# Mutating a nanobody against a ribonuclease P protein

An aspartate, perched where a helix gives way to a long loop, marks the site studied here. It belongs to the ribonuclease P protein component from Derxia, and the binder is a 113-residue nanobody. All structures and all verdicts on binding are computed, with nothing measured.

Target sequence: MKRVCALVGPTAFSAVMKRRRAGGSSHFDLFVLAASDRLVIESDTAVPPDWRLGCVIGRKAVRRAVDRNLARRIVREALRAAIDRGLKPGDYVFRARRELGPDSVKARKGPDRASFRRAMREEVDQLLVRHCRVSAPAAVAG

Starting nanobody: QVQLQESGGGLVQAGGSLRLSCAASGNIFRDYPMGWYRQAPGKEREFVAAINGSGNTLYADSVKGRFTISRDNAKNTVYLQMNSLKPEDTAVYYCASGYRRYWGQGTQVTVSS

Structure prediction before any mutation:
């Protein structure tokens, strides 16, 4: 499995986020700059990583630091799993749209950390599906 | 498995033209920007031109205005049209994908004075 590098710096984030939103869920927006669309950076660097991940998860969207850190971890784990399923190389930025902590599902209704983790992971997995290669059919003998 | 295959190199008089082709296999063509590099004897491989999936291009200053990179997505092929060739353009030309990540075997271009 190839490594996932962090997307670093405001210029790199801007290059990805100026593109049309690639997808949205209840809690995230996804922005993608396909590796095939990277330009100019290549004259200044040797070999860009196949996958770079950025997260925009601020206090306004997710109040508690523990929830922000959990969201970042879930996104990273989901991206790694998607790579194993054929995720196309590129730069992927997830931006939190609304509060993602347990309060967004209301603790008074009984959502726990496990339910929150599962729901968030499912959203991120769904956002990444269309960016994975479709498996080729089995070859016909002959 | 051959991933990138160049063709179209040869011997040409100064002022002449050549068109190089690069056929890509697998997902290489679709997943990465495509480009051309060149290496003259005793020198390091240098950038010539690149084209991304959206069709935006970049050229080395030494070839700007004389060389044109293009792509045919239906054929998974990238071209380098080289006009007004000079002896200084003599080199092995390499097709590349993902900048310096994937390479073809190269095709010799020799420009005689």
């Amino acid at each position: 499995m190839k490594r996932v590098c962090a997307l670093v710096g405001p210029t790199a984030f801007s290059a990805v986020m100026k593109r049309r939103r690639a997808g949205g869920s209840s809690h995230f927006d996804l922005f993608v700059l396909a590796a095939s669309d990277r330009l100019v950076i290549e004259s200044d660097t040797a070999v860009p990583p196949d996958w770079r991940l950025g997260c925009v998860i601020g206090r306004k969207a997710v109040r508690r630091a523990v929830d922000r850190n959990l969201a970042r971890r879930i996104v990273r784990e989901a991206l790694r799993a998607a790579i194993d399923r054929g995720l196309k190389p590129g730069d992927y930025v997830f931006r939190a749209r609304r509060e993602l902590g347990p309060d967004s599902v209301k603790a008074r209704k009984g959502p726990d950390r496990a339910s929150f983790r599962r729901a968030m992971r499912e959203e991120v997995d769904q956002l990444l599906v269309r960016h994975c290669r479709v498996s080729a059919p089995a070859a016909v003998a002959g | 498995q051959v991933q990138l295959q160049e063709s179209g190199g040869g011997l040409v008089q100064a002022g002449g033209s050549l068109r190089l082709s690069c056929a890509a296999s697998g997902n290489i063509f679709r997943d990465y920007p495509m480009g051309w590099y060149r290496q003259a004897p005793g020198k390091e491989r240098e950038f010539v031109a690149a084209i991304n999936g959206s069709g935006n291009t970049l050229y080395a200053d030494s070839v700007k205005g004389r060389f044109t990179i293009s792509r045919d997505n239906a054929k998974n092929t990238v071209y380098l049209q080289m006009n007004s060739l000079k002896p200084e353009d003599t080199a092995v030309y390499y097709c590349a994908s993902g900048y310096r990540r994937y390479w073809g075997q190269g095709t010799q271009v020799t420009v005689s004075s």

Numbering runs sequentially along each chain and follows no antibody scheme. At the start, the binder's CDR1 loop meets target Ala35, Ser36, Asp50, Pro89 and Arg133. CDR2 covers that aspartate, target Asp37, along with Ser36 and Leu39, while CDR3 reaches target Arg38, Val47, Pro48 and Asp50. Every mutation is made on the incumbent, the best binder design so far.

## Trial 1

Does binding rise after Asn27His?

Prediction: No, it falls. Asn27, in CDR1, only grazes target Arg133, whereas the histidine ring rests against it. That added contact does not explain the decline. The starting design remains the incumbent.

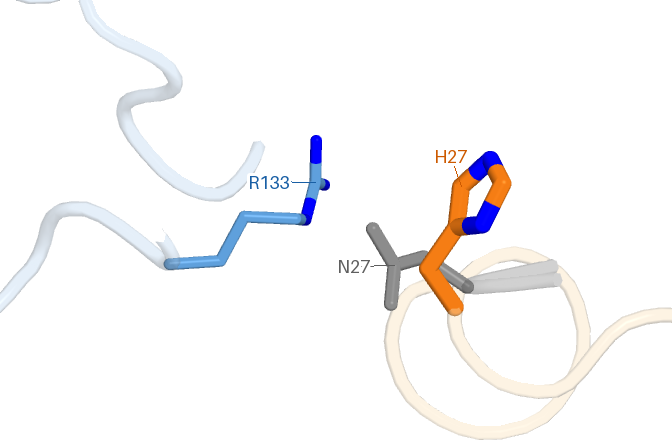
Asn27His beside target Arg133, with the old side chain in gray, the new one in orange and the target in blue. Throughout, dashed lines are the polar contacts of just the one model drawn; the discussion ignores those that don't recur across predictions.

## Trial 2

Is binding to the target diminished in the Gly53Asn + Tyr99Phe + Arg101Lys variant?

Prediction: No; it is enhanced. In CDR2, Asn53 keeps glycine's backbone hydrogen bond to target Ser36 and adds packing there. In CDR3, Tyr99 bonds to the backbone of target Arg38 and touches Pro48; phenylalanine, lacking the hydroxyl, instead lies against Arg38, Leu39 and Ile41. Lys101 retains arginine's contact with target Val47 and salt bridge to Asp50, but drops a bond to the Pro48 backbone.

A nonpolar ring plausibly suits the target's leucine and isoleucine, though no mutation can be credited alone. All three carry forward.

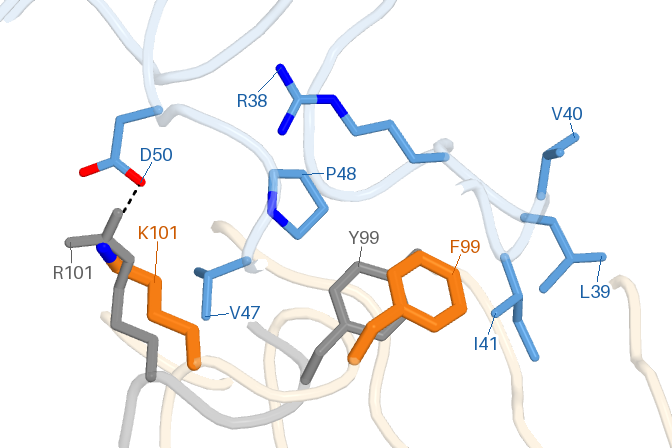
Tyr99Phe and Arg101Lys with target Arg38, Leu39, Ile41, Val47, Pro48 and Asp50.

## Trial 3

Claim: the Pro33Lys + Ala50Leu variant and the incumbent bind the target about equally. True or false?

Prediction: False; the variant binds far worse. Binder Pro33 rests on target Ser36, and binder Ala50 just reaches target Leu39. The variant cannot be placed reliably on the target, so its contacts are unknown. The longer side chains may crowd the interface, and neither is kept.

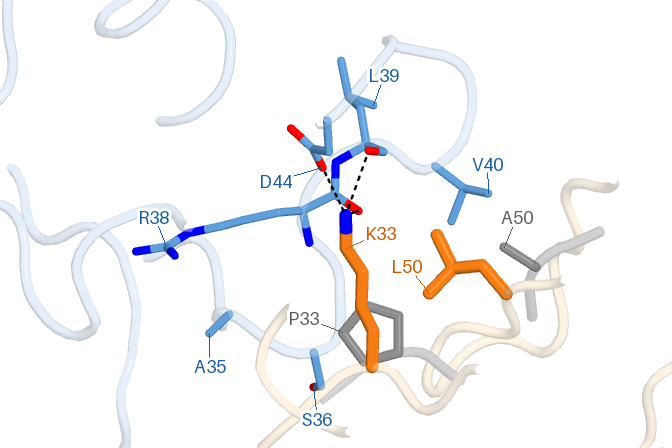
Pro33Lys + Ala50Leu near target Ala35, Ser36, Arg38 and Leu39.

## Trial 4

True or false: Asp31Glu + Pro33Met makes the nanobody a weaker binder of the target.

Prediction: False, it becomes a stronger one. In CDR1, Glu31 preserves aspartate's backbone bond to target Ser36, contact with Pro89 and salt bridge to Arg133, and its longer chain also packs against that arginine. Met33 trades proline's contact with target Ser36 for a backbone hydrogen bond to Ala35. Binder Phe99 also picks up target Val40.

Proline has no amide hydrogen to donate, so replacing it may be what permits the new bond. The two contributions cannot be separated, and both mutations join the incumbent.

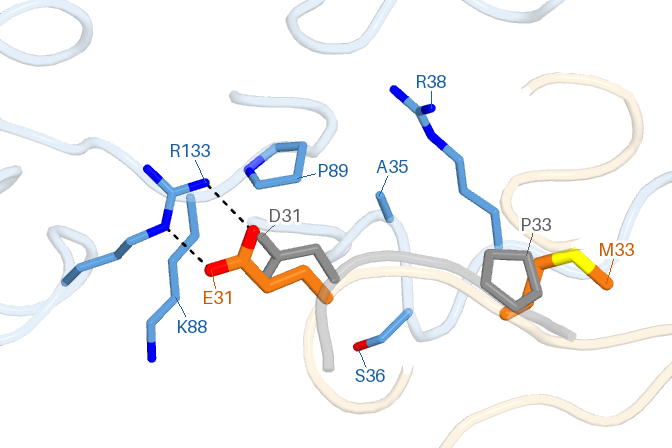
Asp31Glu + Pro33Met with target Ala35, Ser36, Pro89 and Arg133.

## Trial 5

After Ala50Lys + Gly98Tyr, how well does this nanobody bind?

Prediction: Probably far less well than before. Binder Ala50 and Gly98 are tiny residues that brush target Leu39 and Pro48, respectively. With lysine and tyrosine in their places, no trustworthy complex emerges, perhaps for lack of room at one or both positions. The incumbent stands.

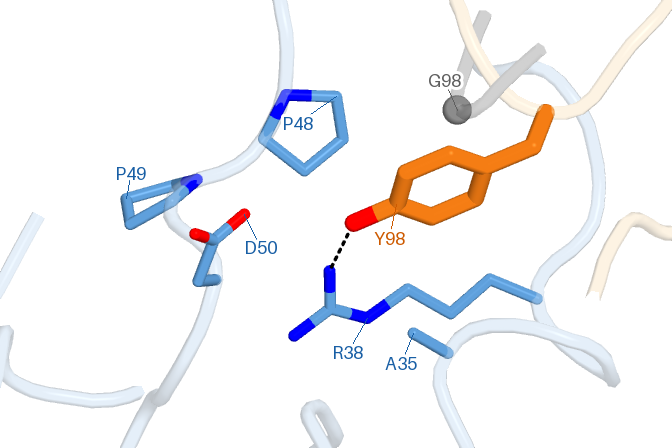
Gly98Tyr near target Arg38, Pro48, Pro49 and Asp50.

## Trial 6

Does binding rise after Ser54Ala?

Prediction: No, it falls sharply. Ser54, in CDR2, hydrogen-bonds to target Asp37 through both its backbone and its side chain. Alanine makes neither bond and hardly meets the aspartate.

The only chemical difference is a hydroxyl, which suggests that this group both satisfies the carboxylate and holds the loop where its backbone can bond too. Ser54 stays.

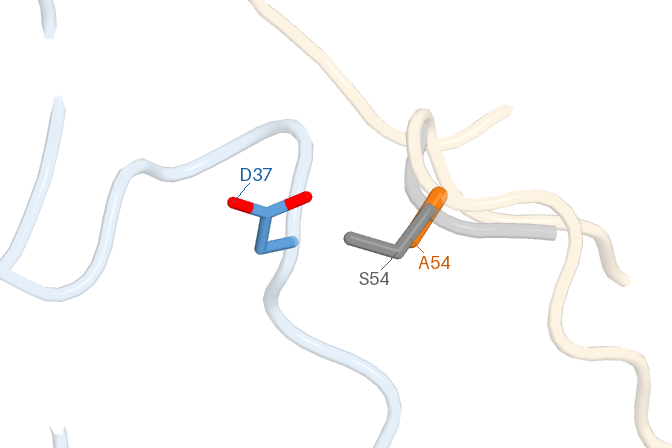
Ser54Ala beside target Asp37.

## Trial 7

Is binding to the target diminished in the Tyr32His + Ala50Met + Ser54Gly variant?

Prediction: Yes, greatly diminished. Tyr32, in CDR1, lies against target Ala35, Asp50 and Pro89 and hydrogen-bonds to that aspartate. Histidine is shorter, methionine adds bulk near target Leu39, and glycine removes the hydroxyl serving target Asp37.

The new arrangement is too uncertain to read. Losing the serine could be enough, judging by Trial 6, but the others may contribute. All three are dropped.

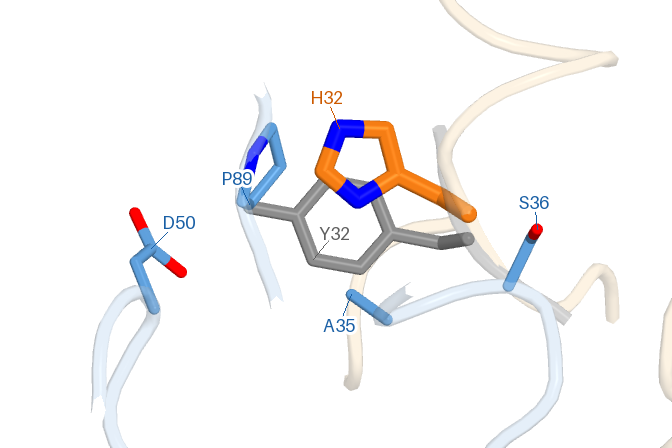
Tyr32His among target Ala35, Ser36, Asp50 and Pro89.

## Trial 8

Claim: the Met33Ala variant and the incumbent bind the target about equally. True or false?

Prediction: False; the variant binds better. Both residues make the same backbone hydrogen bond to target Ala35, so the contacts do not account for the gain. Possibly alanine supplies that bond without a long, flexible side chain to accommodate. Ala33 carries forward.

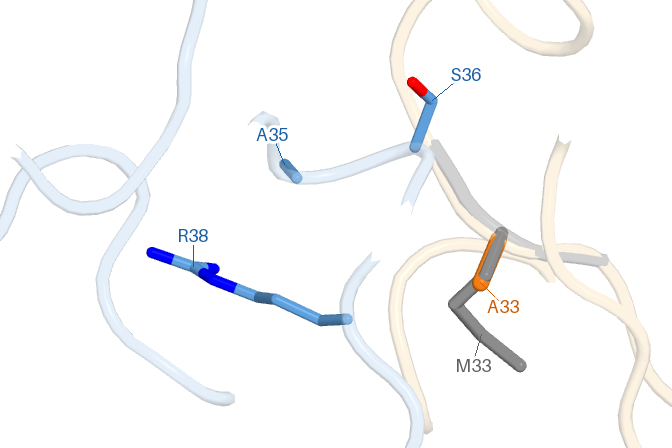
Met33Ala with target Ala35, Ser36 and Arg38.

## Trial 9

True or false: Tyr32Leu makes the nanobody a weaker binder of the target.

Prediction: True, it becomes much weaker. Leucine is hydrophobic, but has neither the flat ring that tyrosine sets among target Ala35, Asp50 and Pro89 nor a hydroxyl for Asp50. The variant finds no dependable placement. This lone mutation points to the tyrosine's importance, without separating ring from hydroxyl. Tyr32 is retained.

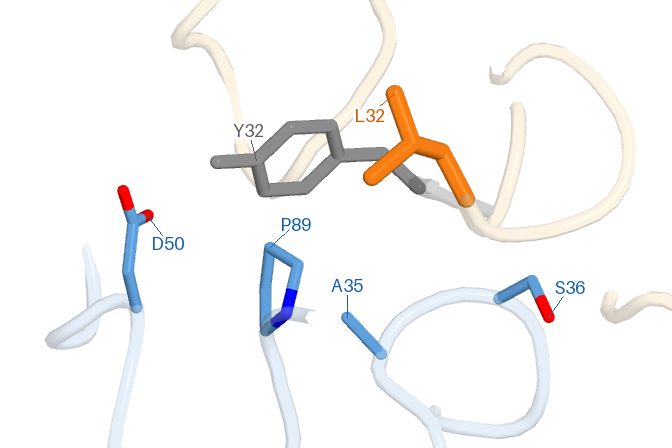
Tyr32Leu among target Ala35, Ser36, Asp50 and Pro89.

## Trial 10

After Tyr32Asn + Ser54Gly, how well does this nanobody bind?

Prediction: Probably much less well than before. Asn32 only skims target Ala35 and Ser36, giving up tyrosine's packing and its bond to Asp50. Gly54 loses serine's bonds to target Asp37, and binder Glu31 slips off target Pro89. Asparagine seems too short to stand in for tyrosine, although the missing serine confounds that reading. Neither mutation is kept.

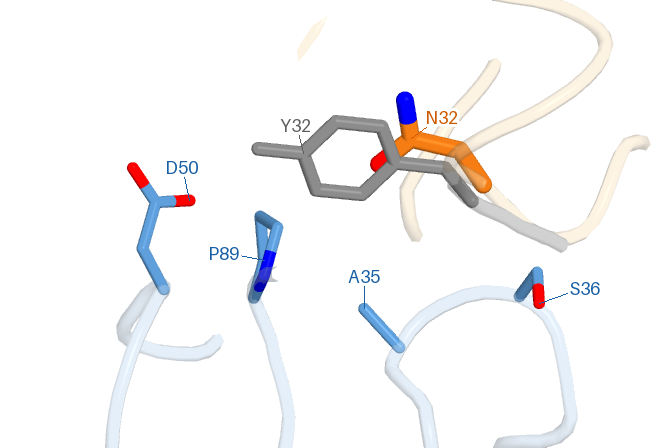
Tyr32Asn with target Ala35, Ser36, Asp50 and Pro89.

## Trial 11

Does binding rise after Glu31Tyr + Asn52Ser?

Prediction: No, it falls. Tyr31 keeps the backbone bond to target Ser36 and spreads over Lys88, Pro89 and Arg133, but cannot form glutamate's salt bridge. In CDR2, Ser52 touches target Asp37 and Leu39 while losing asparagine's bond to the Asp37 backbone. The extra packing apparently does not repay the lost polar interactions, and the incumbent holds.

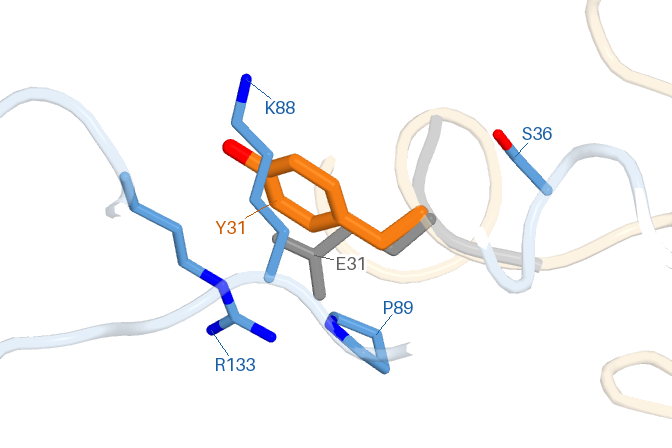
Glu31Tyr with target Ser36, Lys88, Pro89 and Arg133.

## Trial 12

Is binding to the target diminished in the Asn53Glu + Leu58Val variant?

Prediction: No, it is about the same. Glu53 keeps asparagine's contacts with target Ser36 and adds a hydrogen bond there, but brings a negative charge close to Asp37. Val58, shorter than leucine, holds target Leu39 and lets go of Ile41. Gains and losses may cancel, or each may be small. The incumbent is unchanged.

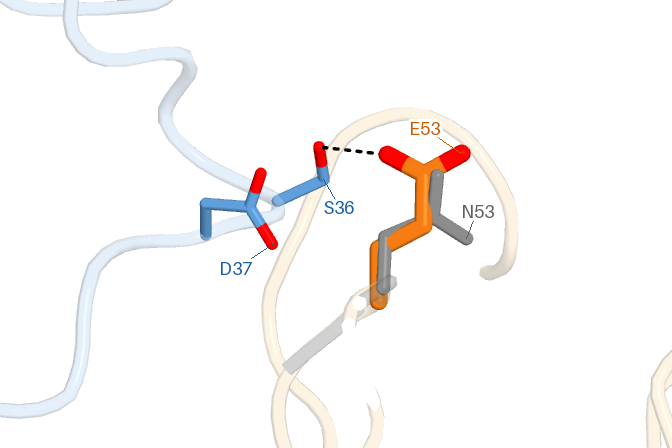
Asn53Glu beside target Ser36 and Asp37.

## Trial 13

Claim: the Asn56Glu variant and the incumbent bind the target about equally. True or false?

Prediction: True, about equally. Either residue at this CDR2 position makes only glancing contact with target Leu39, so the new charge probably has little to act on. Asn56 remains.

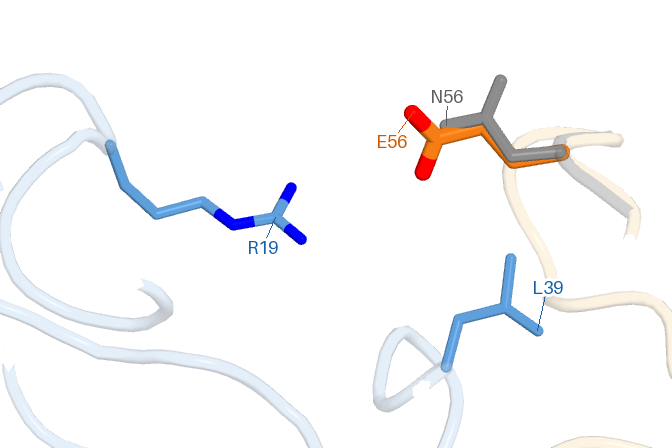
Asn56Glu with target Arg19 and Leu39.

## Trial 14

True or false: Ser54Arg + Leu58Phe makes the nanobody a weaker binder of the target.

Prediction: True, it becomes far weaker. Arg54 replaces serine's hydrogen bonds to target Asp37 with packing and a salt bridge, but also approaches the positive charge of target Arg19. Phe58 keeps target Leu39 and exchanges Ile41 for Val40, while binder Asn53 gains a bond to target Ser36.

A salt bridge with a like charge nearby may be a poor substitute for serine's close fit, though the phenylalanine could share the blame. Both are discarded.

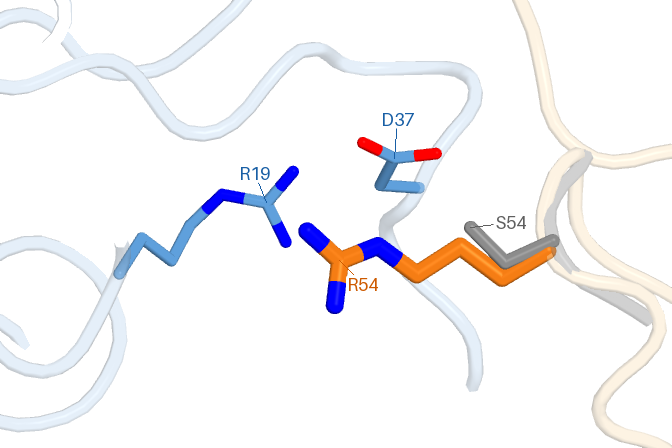
Ser54Arg with target Arg19 and Asp37.

## Trial 15

After Tyr32Trp + Asn52Arg + Gly98Pro, how well does this nanobody bind?

Prediction: Probably far less well than before. Tryptophan lacks the hydroxyl that Tyr32 offers target Asp50, arginine is much longer than the Asn52 that bonds to target Asp37, and proline stiffens CDR3 near target Pro48. Any of these could disturb the fit, and there is no reliable structure to show which does. None is adopted.

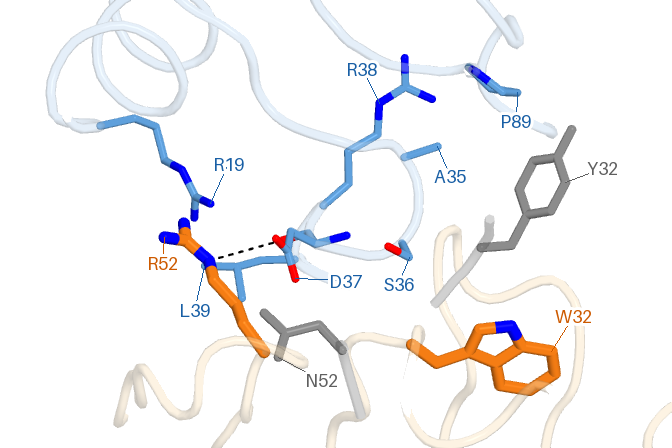
Asn52Arg and Tyr32Trp near target Arg19, Ala35, Asp37, Leu39 and Pro89.

## Trial 16

Does binding rise after Glu31Asp + Gly98Arg + Arg100Ser?

Prediction: No, it falls. Asp31 keeps glutamate's partners, including the salt bridge to target Arg133. Where glycine merely brushes target Pro48, Arg98 bonds to the Leu39 backbone. Ser100 gives up arginine's packing on target Asp44 and bond to its backbone, and scarcely reaches Val47.

Elsewhere, binder Ser54 loses its backbone bond to target Asp37, and binder Leu58 and Lys101 part from target Leu39 and Val47, respectively. These scattered losses suggest that the whole nanobody shifts. The incumbent stays.

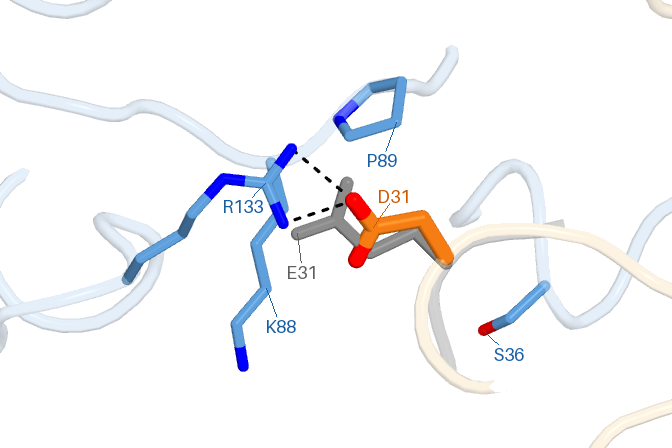
Glu31Asp with target Ser36, Lys88, Pro89 and Arg133.

## Trial 17

Is binding to the target diminished in the Asn53Gly + Gly98Asn + Lys101Arg variant?

Prediction: Yes, severely diminished. Gly53 keeps the backbone bond to target Ser36 but loses the packing. Arg101 keeps target Val47 and the salt bridge to Asp50, without lysine's packing on that aspartate. Asn98 extends glycine's faint contact with target Pro48 to equally faint ones with Arg38, Val47 and Asp50.

Two of these mutations undo part of Trial 2, yet such modest contact changes do not explain so large a drop. None carries forward.

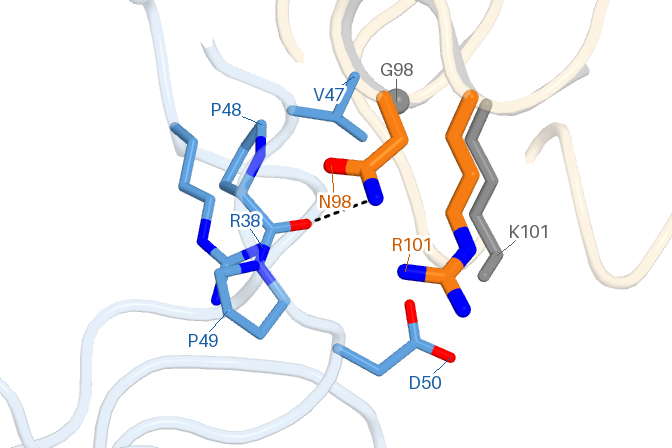
Lys101Arg and Gly98Asn with target Arg38, Val47, Pro48 and Asp50.

## Trial 18

Claim: the Asn52Leu + Arg100Tyr variant and the incumbent bind the target about equally. True or false?

Prediction: False; the variant binds far worse. Binder Asn52 and Arg100 hydrogen-bond to the backbones of target Asp37 and Asp44, respectively. Leucine's side chain cannot make such a bond, and tyrosine lacks arginine's charge and flexibility. Either loss could matter, but the variant's position on the target is unresolved. The incumbent is kept.

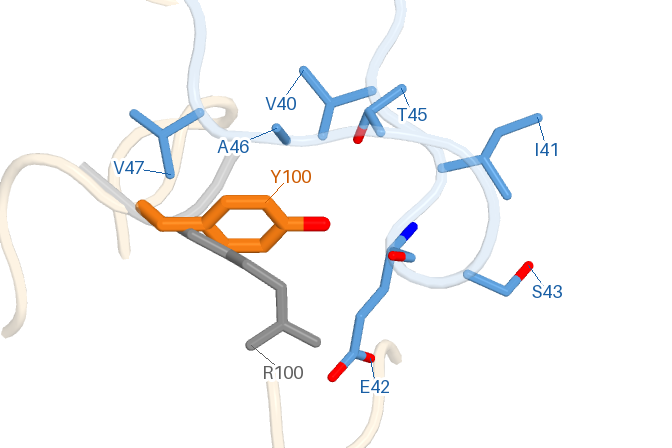
Arg100Tyr near target Val40, Ile41, Ser43, Thr45 and Val47.

## The resulting design

The best design overall comes from Trial 8 and differs from the start by Asp31Glu + Pro33Ala + Gly53Asn + Tyr99Phe + Arg101Lys. It is predicted to bind far better than the starting nanobody, through a confidently modelled interface.

Final sequence: QVQLQESGGGLVQAGGSLRLSCAASGNIFREYAMGWYRQAPGKEREFVAAINNSGNTLYADSVKGRFTISRDNAKNTVYLQMNSLKPEDTAVYYCASGFRKYWGQGTQVTVSS

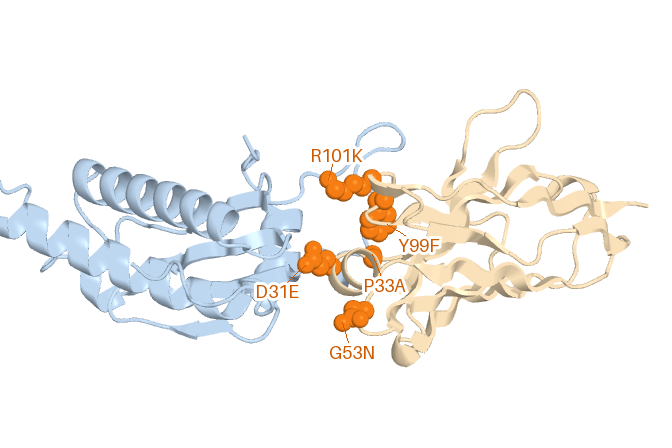
The whole final complex, with the target in pale blue, the binder in pale orange and side chains that differ from the start as orange spheres.

## What this target wants from a binder

The predictions most clearly favor two hydroxyl-bearing binder residues, each tested by a lone mutation. Ser54 supplies a small hydrogen-bond donor for target Asp37, and Tyr32 supplies a ring for target Ala35 and Pro89 with a bond to Asp50. At binder position 33, where the backbone bonds to target Ala35, they prefer alanine to methionine.

Other preferences rest on combined mutations and are less certain. The favored design has an acid at 31 facing target Arg133, asparagines at 52 and 53 along target Asp37 and Ser36, and the basic Arg100 and Lys101 at target Asp44 and Asp50. Nonpolar binder residues Phe99 and Leu58 cover target Leu39 and Ile41, with framework Phe47 also against the isoleucine.

The predictions argue against replacing binder Tyr32 or Ser54, placing histidine at 27, or trading established polar contacts for bulk. Every variant that enlarges binder Ala50 or Gly98, or replaces Asn52, is also predicted to bind worse, though always alongside other mutations. On that evidence, the predictions favor keeping 50 and 98 small and preserving the hydrogen bonds around target Asp37.